Engineer: The target is a serine aminopeptidase S33 domain-containing protein from Nostocales, possibly just one domain of it: MNKQRLKKLLIGDFTGKRMIRSFVVIYTLFAVYVYFRADSMIFLPQPSSYEDTKDIIKLKTRENQQISAVYLPNPTAKYTILYVHGNAEDLGHIRATLKKIRDVGFSVFAYDYRGYGTSQGTPTENAAYQDIDTAYNYLGFAE

The starting binder is a nanobody: EVQLVESGGGVVQPGGSLRLSCVASRITYKLKAVAWYRQTPGNQRDWLATIFTNDDTLYADSVKGRFTVSRDNAKNTVYLQMNSLRPEDTALYYCRDIPKGYWGQGTLVTVSS

Predicted structure:
Amino acid sequence: MNKQRLKKLLIGDFTGKRMIRSFVVIYTLFAVYVYFRADSMIFLPQPSSYEDTKDIIKLKTRENQQISAVYLPNPTAKYTILYVHGNAEDLGHIRATLKKIRDVGFSVFAYDYRGYGTSQGTPTENAAYQDIDTAYNYLGFAE
Amino acid sequence: EVQLVESGGGVVQPGGSLRLSCVASRITYKLKAVAWYRQTPGNQRDWLATIFTNDDTLYADSVKGRFTVSRDNAKNTVYLQMNSLRPEDTALYYCRDIPKGYWGQGTLVTVSS
């Protein structure tokens, strides 16, 4: 009687414990995988569609990375637009769009995130926040 | 209310030089990114040069090599040094604050013999 009861306790306990442990291990491995892969799932940098010319401005980030920018002044404009492009394009891809924005009455400033176009570095969520802050401060929009 | 104030305009002979200054009307308004423009009668304002917050500069091709924009942060002043002046540089010169878009009233530069 104690032997069968002990056996049921051990087998049932052992089976339930193994199932819970396996689920925790699988979930943990998946969570770790997603954590290290998150930036590569969000950011889709392409080969640069352009090369640096004299018209490409280099901004320096807090981490001493250079990011590339262009400035399209419009003499009649009251405002300058800071243009932020999508996660799969660069300054070369958006050039026609920037000219259209300028032509409707704005000066335009646009930049490539780290790892895009001719910008240095690797794109991460933190880097993207710092890169827009760099451009924002460069134009004097801060505070 | 903030306005920009240009100064240093005047009459100069061809080949001469002038230095224009740009300040804010309120001492507490710090100049950061500033652009220079000029306007001739009957025409739109032409962009000439921009100085950015980190002191990087950009010039229109028409003035590159002759004009230099600079800043003195201690005086909160932006300058336009104009060298090798030509009669076609005769215009009303404006500075403009990029963050808020404030203009000045302009300073007249006349290049004539």
């Amino acid at each position: 009687m104690n032997k069968q009861r002990l056996k049921k306790l051990l087998i049932g306990d052992f089976t339930g414990k193994r199932m819970i442990r396996s689920f925790v291990v699988i979930y943990t491995l998946f969570a770790v995988y997603v954590y290290f892969r998150a930036d590569s799932m969000i950011f889709l940098p392409q080969p640069s569609s352009y090369e640096d010319t004299k018209d490409i401005i280099k901004l320096k980030t807090r981490e001493n990375q250079q990011i590339s920018a262009v400035y399209l002044p419009n003499p009649t404009a009251k405002y300058t637009i800071l243009y932020v492009h999508g996660n799969a394009e660069d300054l070369g891809h958006i050039r026609a769009t920037l000219k259209k924005i300028r032509d409707v009455g704005f000066s335009v400033f646009a930049y490539d995130y780290r790892g895009y176009g001719t910008s240095q570095g690797t794109p991460t969520e933190n880097a993207a926040y710092q890169d827009i802050d760099t451009a924002y401060n460069y134009l004097g929009f801060a505070e | 209310e903030v306005q920009l104030v240009e100064s240093g305009g005047g009459v100069v002979q061809p080949g001469g030089s002038l230095r224009l200054s740009c300040v804010a009307s309120r001492i507490t308004y710090k100049l950061k990114a500033v652009a220079w423009y000029r306007q001739t009668p009957g025409n739109q304002r032409d962009w000439l040069a921009t100085i950015f917050t980190n002191d990087d500069t950009l010039y229109a091709d028409s003035v590159k090599g002759r004009f230099t924009v600079s800043r003195d942060n201690a005086k909160n002043t932006v300058y336009l040094q104009m060298n090798s002046l030509r009669p076609e540089d005769t215009a009303l010169y404006y500075c403009r604050d990029i963050p808020k878009g404030y203009w000045g009233q302009g300073t007249l530069v006349t290049v004539s013999s």

Where does it sit?

Analyst: Numbering sequentially along each chain, it covers target strand residues including Ile57, Tyr71 and Thr80, the loop from Pro73 to Lys78, and a helix end and tail from Asn137 onward. All structures and binding effects here are computed predictions, not experimental findings.

Engineer: Binder Ile98, in CDR3, only grazes target Tyr71, Thr80, Leu139 and Phe141. Any binding penalty from I98T?

Analyst: Yes, a predicted penalty, and the variant has no reliable pose. Threonine is smaller and more polar, so it may fill this largely hydrophobic space less well.

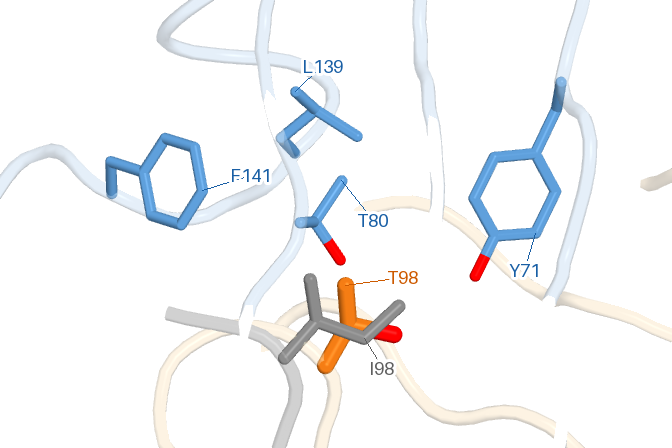
I98T beside target Tyr71, Thr80, Leu139 and Phe141, with the old side chain gray, the new one orange and target residues blue. Each close-up shows one of several predicted models, with close polar atoms joined by dashes; some don't hold up in repeat predictions, and the text doesn't count them.

Engineer: Binder Phe52, in CDR2, rests against target Ile57, Tyr71 and Tyr138. Does F52R favour or disfavour binding?

Analyst: It disfavours binding in the model, which cannot place the variant with confidence. Burying arginine's charge among those hydrophobic and aromatic side chains is probably costly.

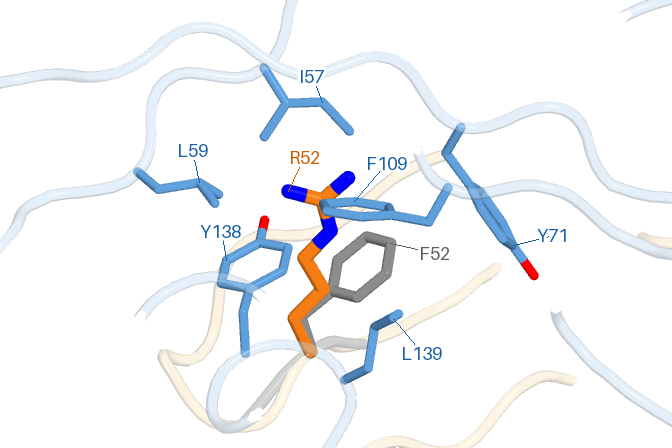
F52R laid onto the earlier design's pose, near target Ile57, Tyr71, Phe109 and Tyr138.

Engineer: F52V replaces the same ring with a small hydrophobic side chain. How does predicted affinity change?

Analyst: It falls, and no dependable pose emerges. Hydrophobicity alone seems insufficient, since valine probably cannot span the space the ring covers.

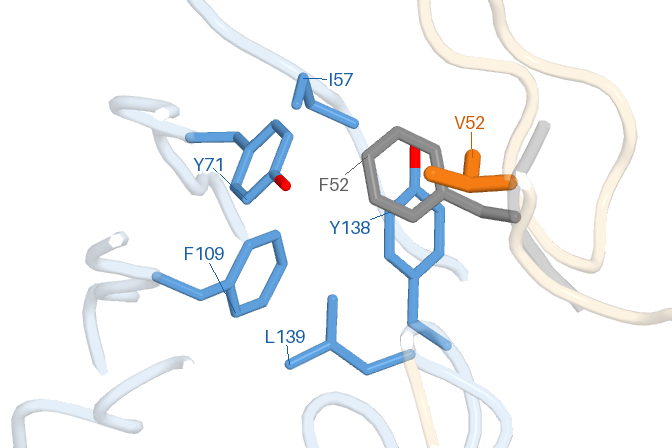
F52V among target Ile57, Tyr71, Phe109 and Tyr138.

Engineer: Back at the binder's loosely touching Ile98, does binding go down after I98V?

Analyst: Yes, predicted binding goes down, with the placement uncertain. Valine adds no polarity but is short like threonine, which suggests that lost reach hurts both variants.

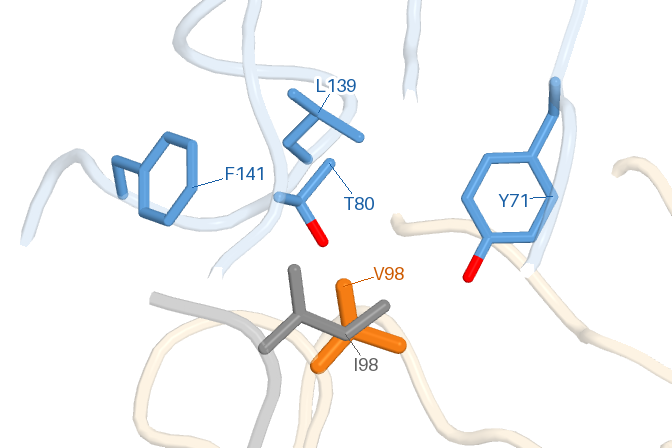
I98V near target Tyr71, Thr80, Leu139 and Phe141.

Engineer: Binder Thr53, in CDR2, hydrogen-bonds to the backbone of target Asn137, Tyr138 and Gly140. It also lies against Tyr138, and their backbones share a hydrogen bond. Would you expect T53W to destabilise the complex?

Analyst: Yes, the complex is likely destabilised, and its geometry is unresolved. Threonine's hydroxyl appears to cap the end of the target helix, where backbone groups need partners. Tryptophan removes that hydroxyl and probably crowds the site.

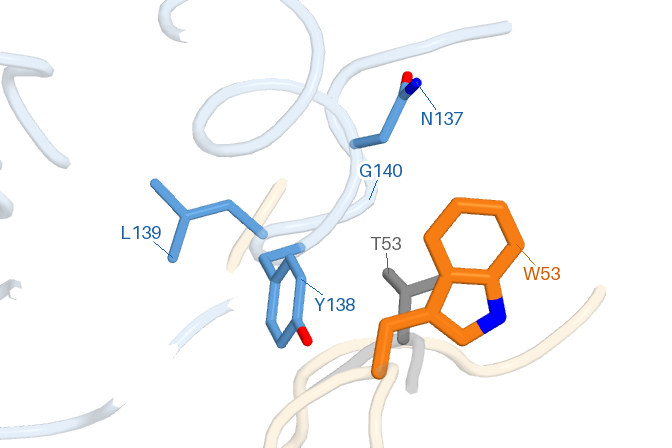
T53W beside target Asn137, Tyr138, Leu139 and Gly140.

Engineer: Binder Thr50, in CDR2, touches target Tyr71. Does T50M carry a binding penalty?

Analyst: None; it's a predicted bonus, and T50M enters the working design. Met50 still contacts Tyr71. Nearby, binder Leu58 gains contact with target Ile57, while binder Phe52 loses its contact with Tyr71. Flexible, sulfur-containing methionine may fit the aromatic ring better, though the neighbouring shifts could also contribute.

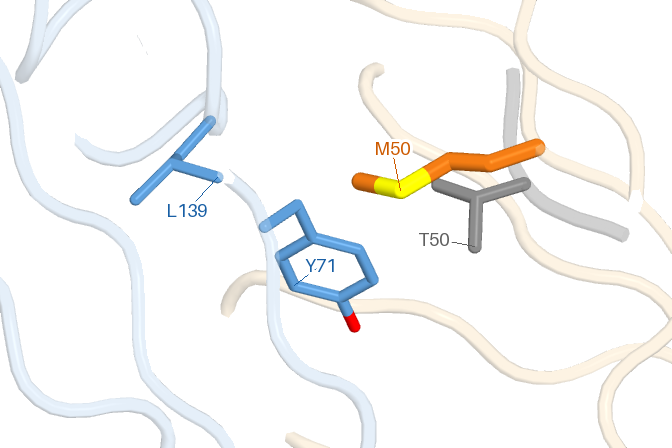
T50M next to target Tyr71 and Leu139.

Engineer: In that working design, binder Thr53 keeps its hydrogen bonds to the target's helix end. Is T53F favourable or unfavourable for binding?

Analyst: It is predicted to be unfavourable, with no trustworthy pose. Like tryptophan, phenylalanine brings a bulky ring and no hydroxyl, so the same explanation plausibly applies.

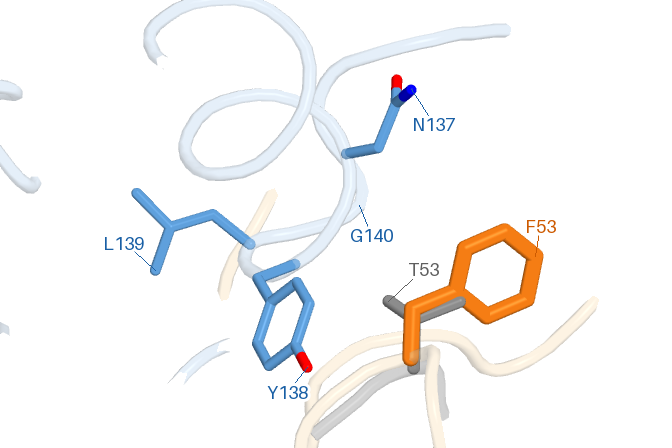
T53F beside target Asn137, Tyr138, Leu139 and Gly140.

Engineer: In CDR2, binder Asn54 touches and hydrogen-bonds to target Tyr138, and binder Leu58 contacts target Ile57 and Tyr71. In CDR3, Pro99 lies against target Gly140 and Phe141. Describe the change in predicted affinity from N54K+L58M+P99M.

Analyst: Predicted affinity falls, so none is carried forward. There is no convincing pose to inspect. Losing asparagine's hydrogen bond, leucine's shape or proline's rigidity could each matter, but this variant cannot separate them.

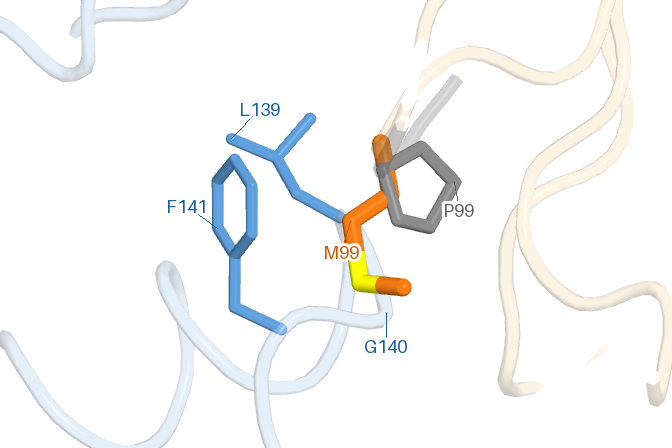
P99M near target Leu139, Gly140 and Phe141.

Engineer: T53A+R96F+I98Q changes the binder's helix-contacting Thr53, its loosely fitted Ile98, and CDR3 Arg96, which hydrogen-bonds to the backbone of target Ala77. Does binding go down?

Analyst: No, predicted binding goes up instead, and all three join T50M in the working design. Ala53 touches target Tyr138 and keeps the backbone-to-backbone bond, but loses the hydroxyl's bonds. Phe96 leans on target Lys78. Gln98 hydrogen-bonds to target Thr80 and the Leu139 backbone, while contacting Leu139 and Phe141.

Glutamine may reach polar partners that the shorter threonine and valine cannot, and phenylalanine may suit lysine's hydrocarbon stem. No single mutation can take the credit, though.

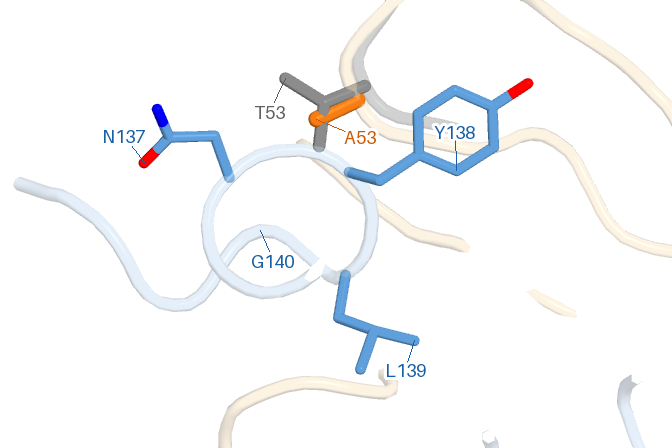
T53A beside target Asn137, Tyr138, Leu139 and Gly140.

Engineer: Binder Phe52 now contacts target Ile57, Phe109 and Tyr138. Binder Phe96 meets target Lys78, which CDR3 Gly101 only brushes. Would you expect F52I+F96I+G101R to destabilise the complex?

Analyst: Yes, it is likely destabilised by a large margin, and the binder has no clear placement. Losing the ring at 52 fits the earlier single mutations, but removing the ring at 96 or putting a positive charge near Lys78 could also hurt.

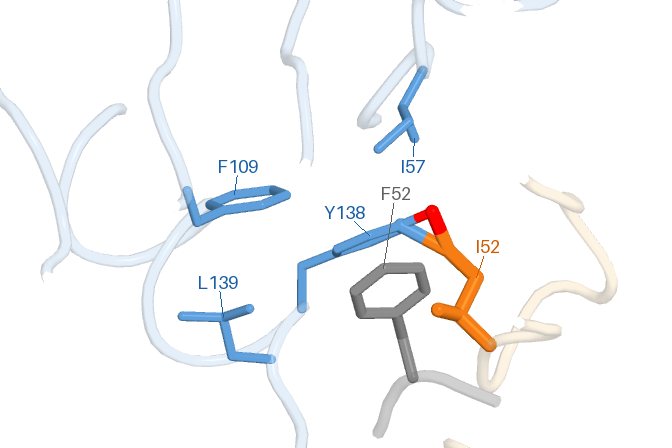
F52I among target Ile57, Phe109, Tyr138 and Leu139.

Engineer: Binder Asp56, in CDR2, touches and hydrogen-bonds to target Tyr138. Any binding penalty from D56E?

Analyst: Essentially none is predicted, and no bonus either, so the working design keeps Asp56. Glu56 touches Tyr138 without the hydrogen bond, and binder Phe52 regains contact with target Tyr71. Either that bond contributes little or the added packing offsets its loss.

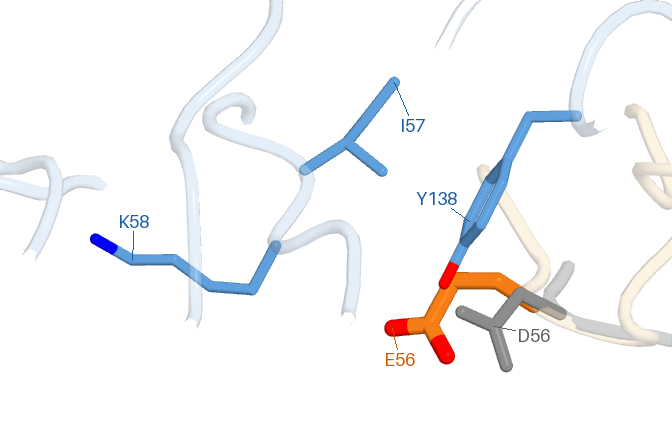
D56E near target Ile57, Lys58 and Tyr138.

Engineer: Binder Ala53 sits against target Tyr138, their backbones hydrogen-bonded. Comment on whether A53L favours or disfavours binding.

Analyst: It strongly disfavours predicted binding, leaving no credible pose. Alanine has no hydroxyl to lose, so this points more directly to limited room at the helix end, in line with the aromatic substitutions.

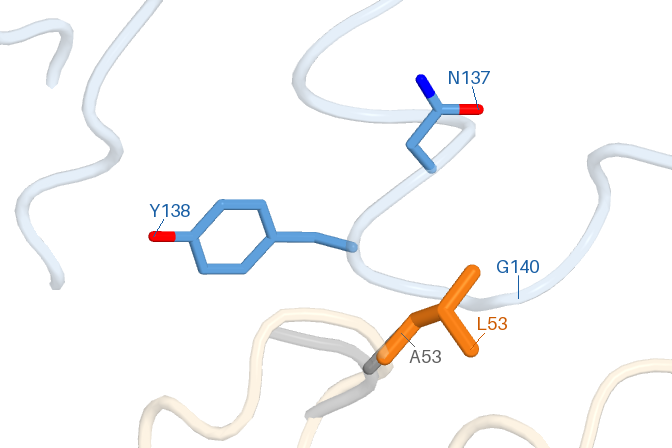
A53L beside target Asn137, Tyr138 and Gly140.

Engineer: A53T returns threonine to that same spot against target Tyr138. What happens to predicted affinity?

Analyst: It rises, and the working design takes Thr53 back. The hydrogen bonds to the backbone of target Asn137, Tyr138 and Gly140 return, which supports the helix-capping idea. It also suggests that the earlier triple mutation gains through R96F, I98Q or both, despite T53A. A combination that helps overall can hide a harmful member.

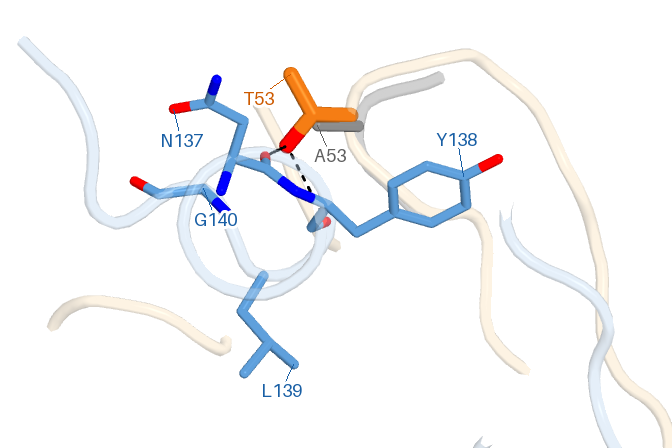
A53T beside target Asn137, Tyr138, Leu139 and Gly140.

Engineer: Binder Phe52 still nestles against target Ile57, Phe109 and Tyr138. After F52L, does binding go down?

Analyst: Yes, computed binding drops sharply, so Phe52 stays. Of those partners, Leu52 keeps only Tyr138, and binder Asp56 loses its hydrogen bond to that tyrosine. Even a sizeable aliphatic side chain seems unable to bridge the patch as the flat ring does.

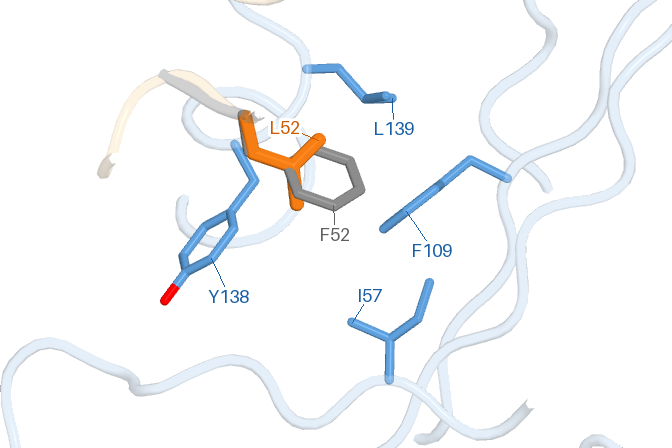
F52L among target Ile57, Phe109, Tyr138 and Leu139.

Engineer: Binder Thr53 engages the target's helix end through both its side chain and its backbone. Would you expect T53P to destabilise the complex?

Analyst: Yes, severe destabilisation is predicted. Pro53 touches target Tyr138 and Gly140 but makes none of threonine's hydrogen bonds. Binder Ala33 and Phe52 lose contact with target Leu139 and Phe109 respectively, and binder Asn54 loses its hydrogen bond to Tyr138. Proline has neither a hydroxyl nor a backbone NH, and its ring may also distort the loop.

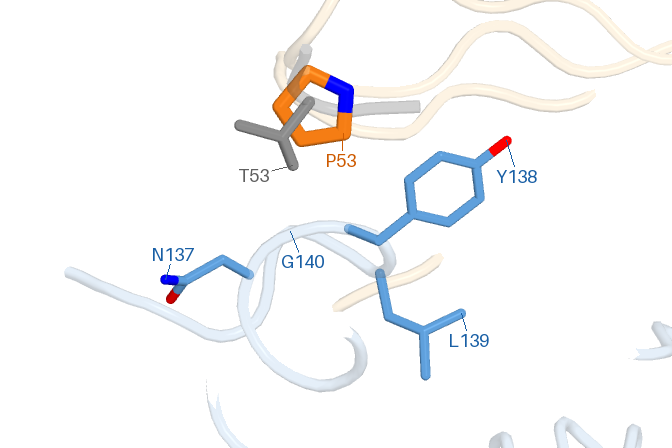
T53P beside target Asn137, Tyr138, Leu139 and Gly140.

Engineer: Which design comes out best overall?

Analyst: The one carrying T50M+R96F+I98Q. It is predicted to bind far better than the start, with a confidently modelled interface: EVQLVESGGGVVQPGGSLRLSCVASRITYKLKAVAWYRQTPGNQRDWLAMIFTNDDTLYADSVKGRFTVSRDNAKNTVYLQMNSLRPEDTALYYCFDQPKGYWGQGTLVTVSS

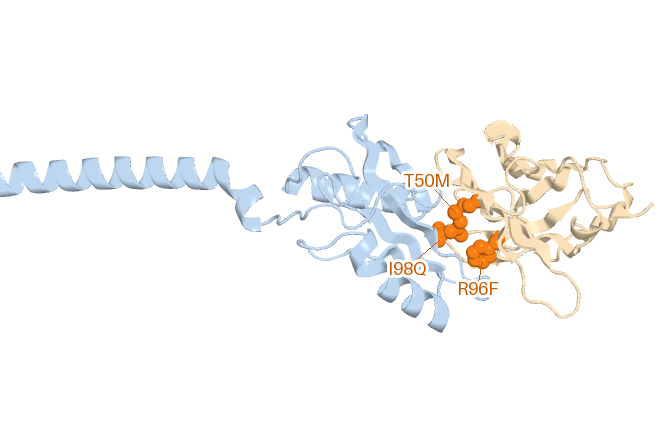
The final complex, with the target pale blue, the binder pale orange and the side chains changed by T50M+R96F+I98Q as orange spheres.

Engineer: What does this target want from a binder?

Analyst: The predictions favour phenylalanine at binder position 52, spanning target Ile57, Phe109 and Tyr138, and threonine at 53, small and able to hydrogen-bond to the helix end. They prefer methionine to threonine at 50, against target Tyr71. In CDR3 they favour Phe96 and Gln98 as a pair: a ring against target Lys78, and a long polar side chain reaching target Thr80 and the Leu139 backbone.

Around these, binder Lys32, Ala33 and Pro99 meet the target's helix end and tail, while binder Asn54 bonds to target Tyr138 and binder Leu58 covers target Ile57 and Tyr71. Framework Tyr37 and Trp47 contact target Pro75 and Pro73, and framework Asp61 forms a salt bridge with target Lys54. No variant isolates those contributions. Binder position 56 accepts either aspartate or glutamate.

The predictions argue against arginine or aliphatic side chains at 52, bulk or proline at 53, and shorter side chains at 98.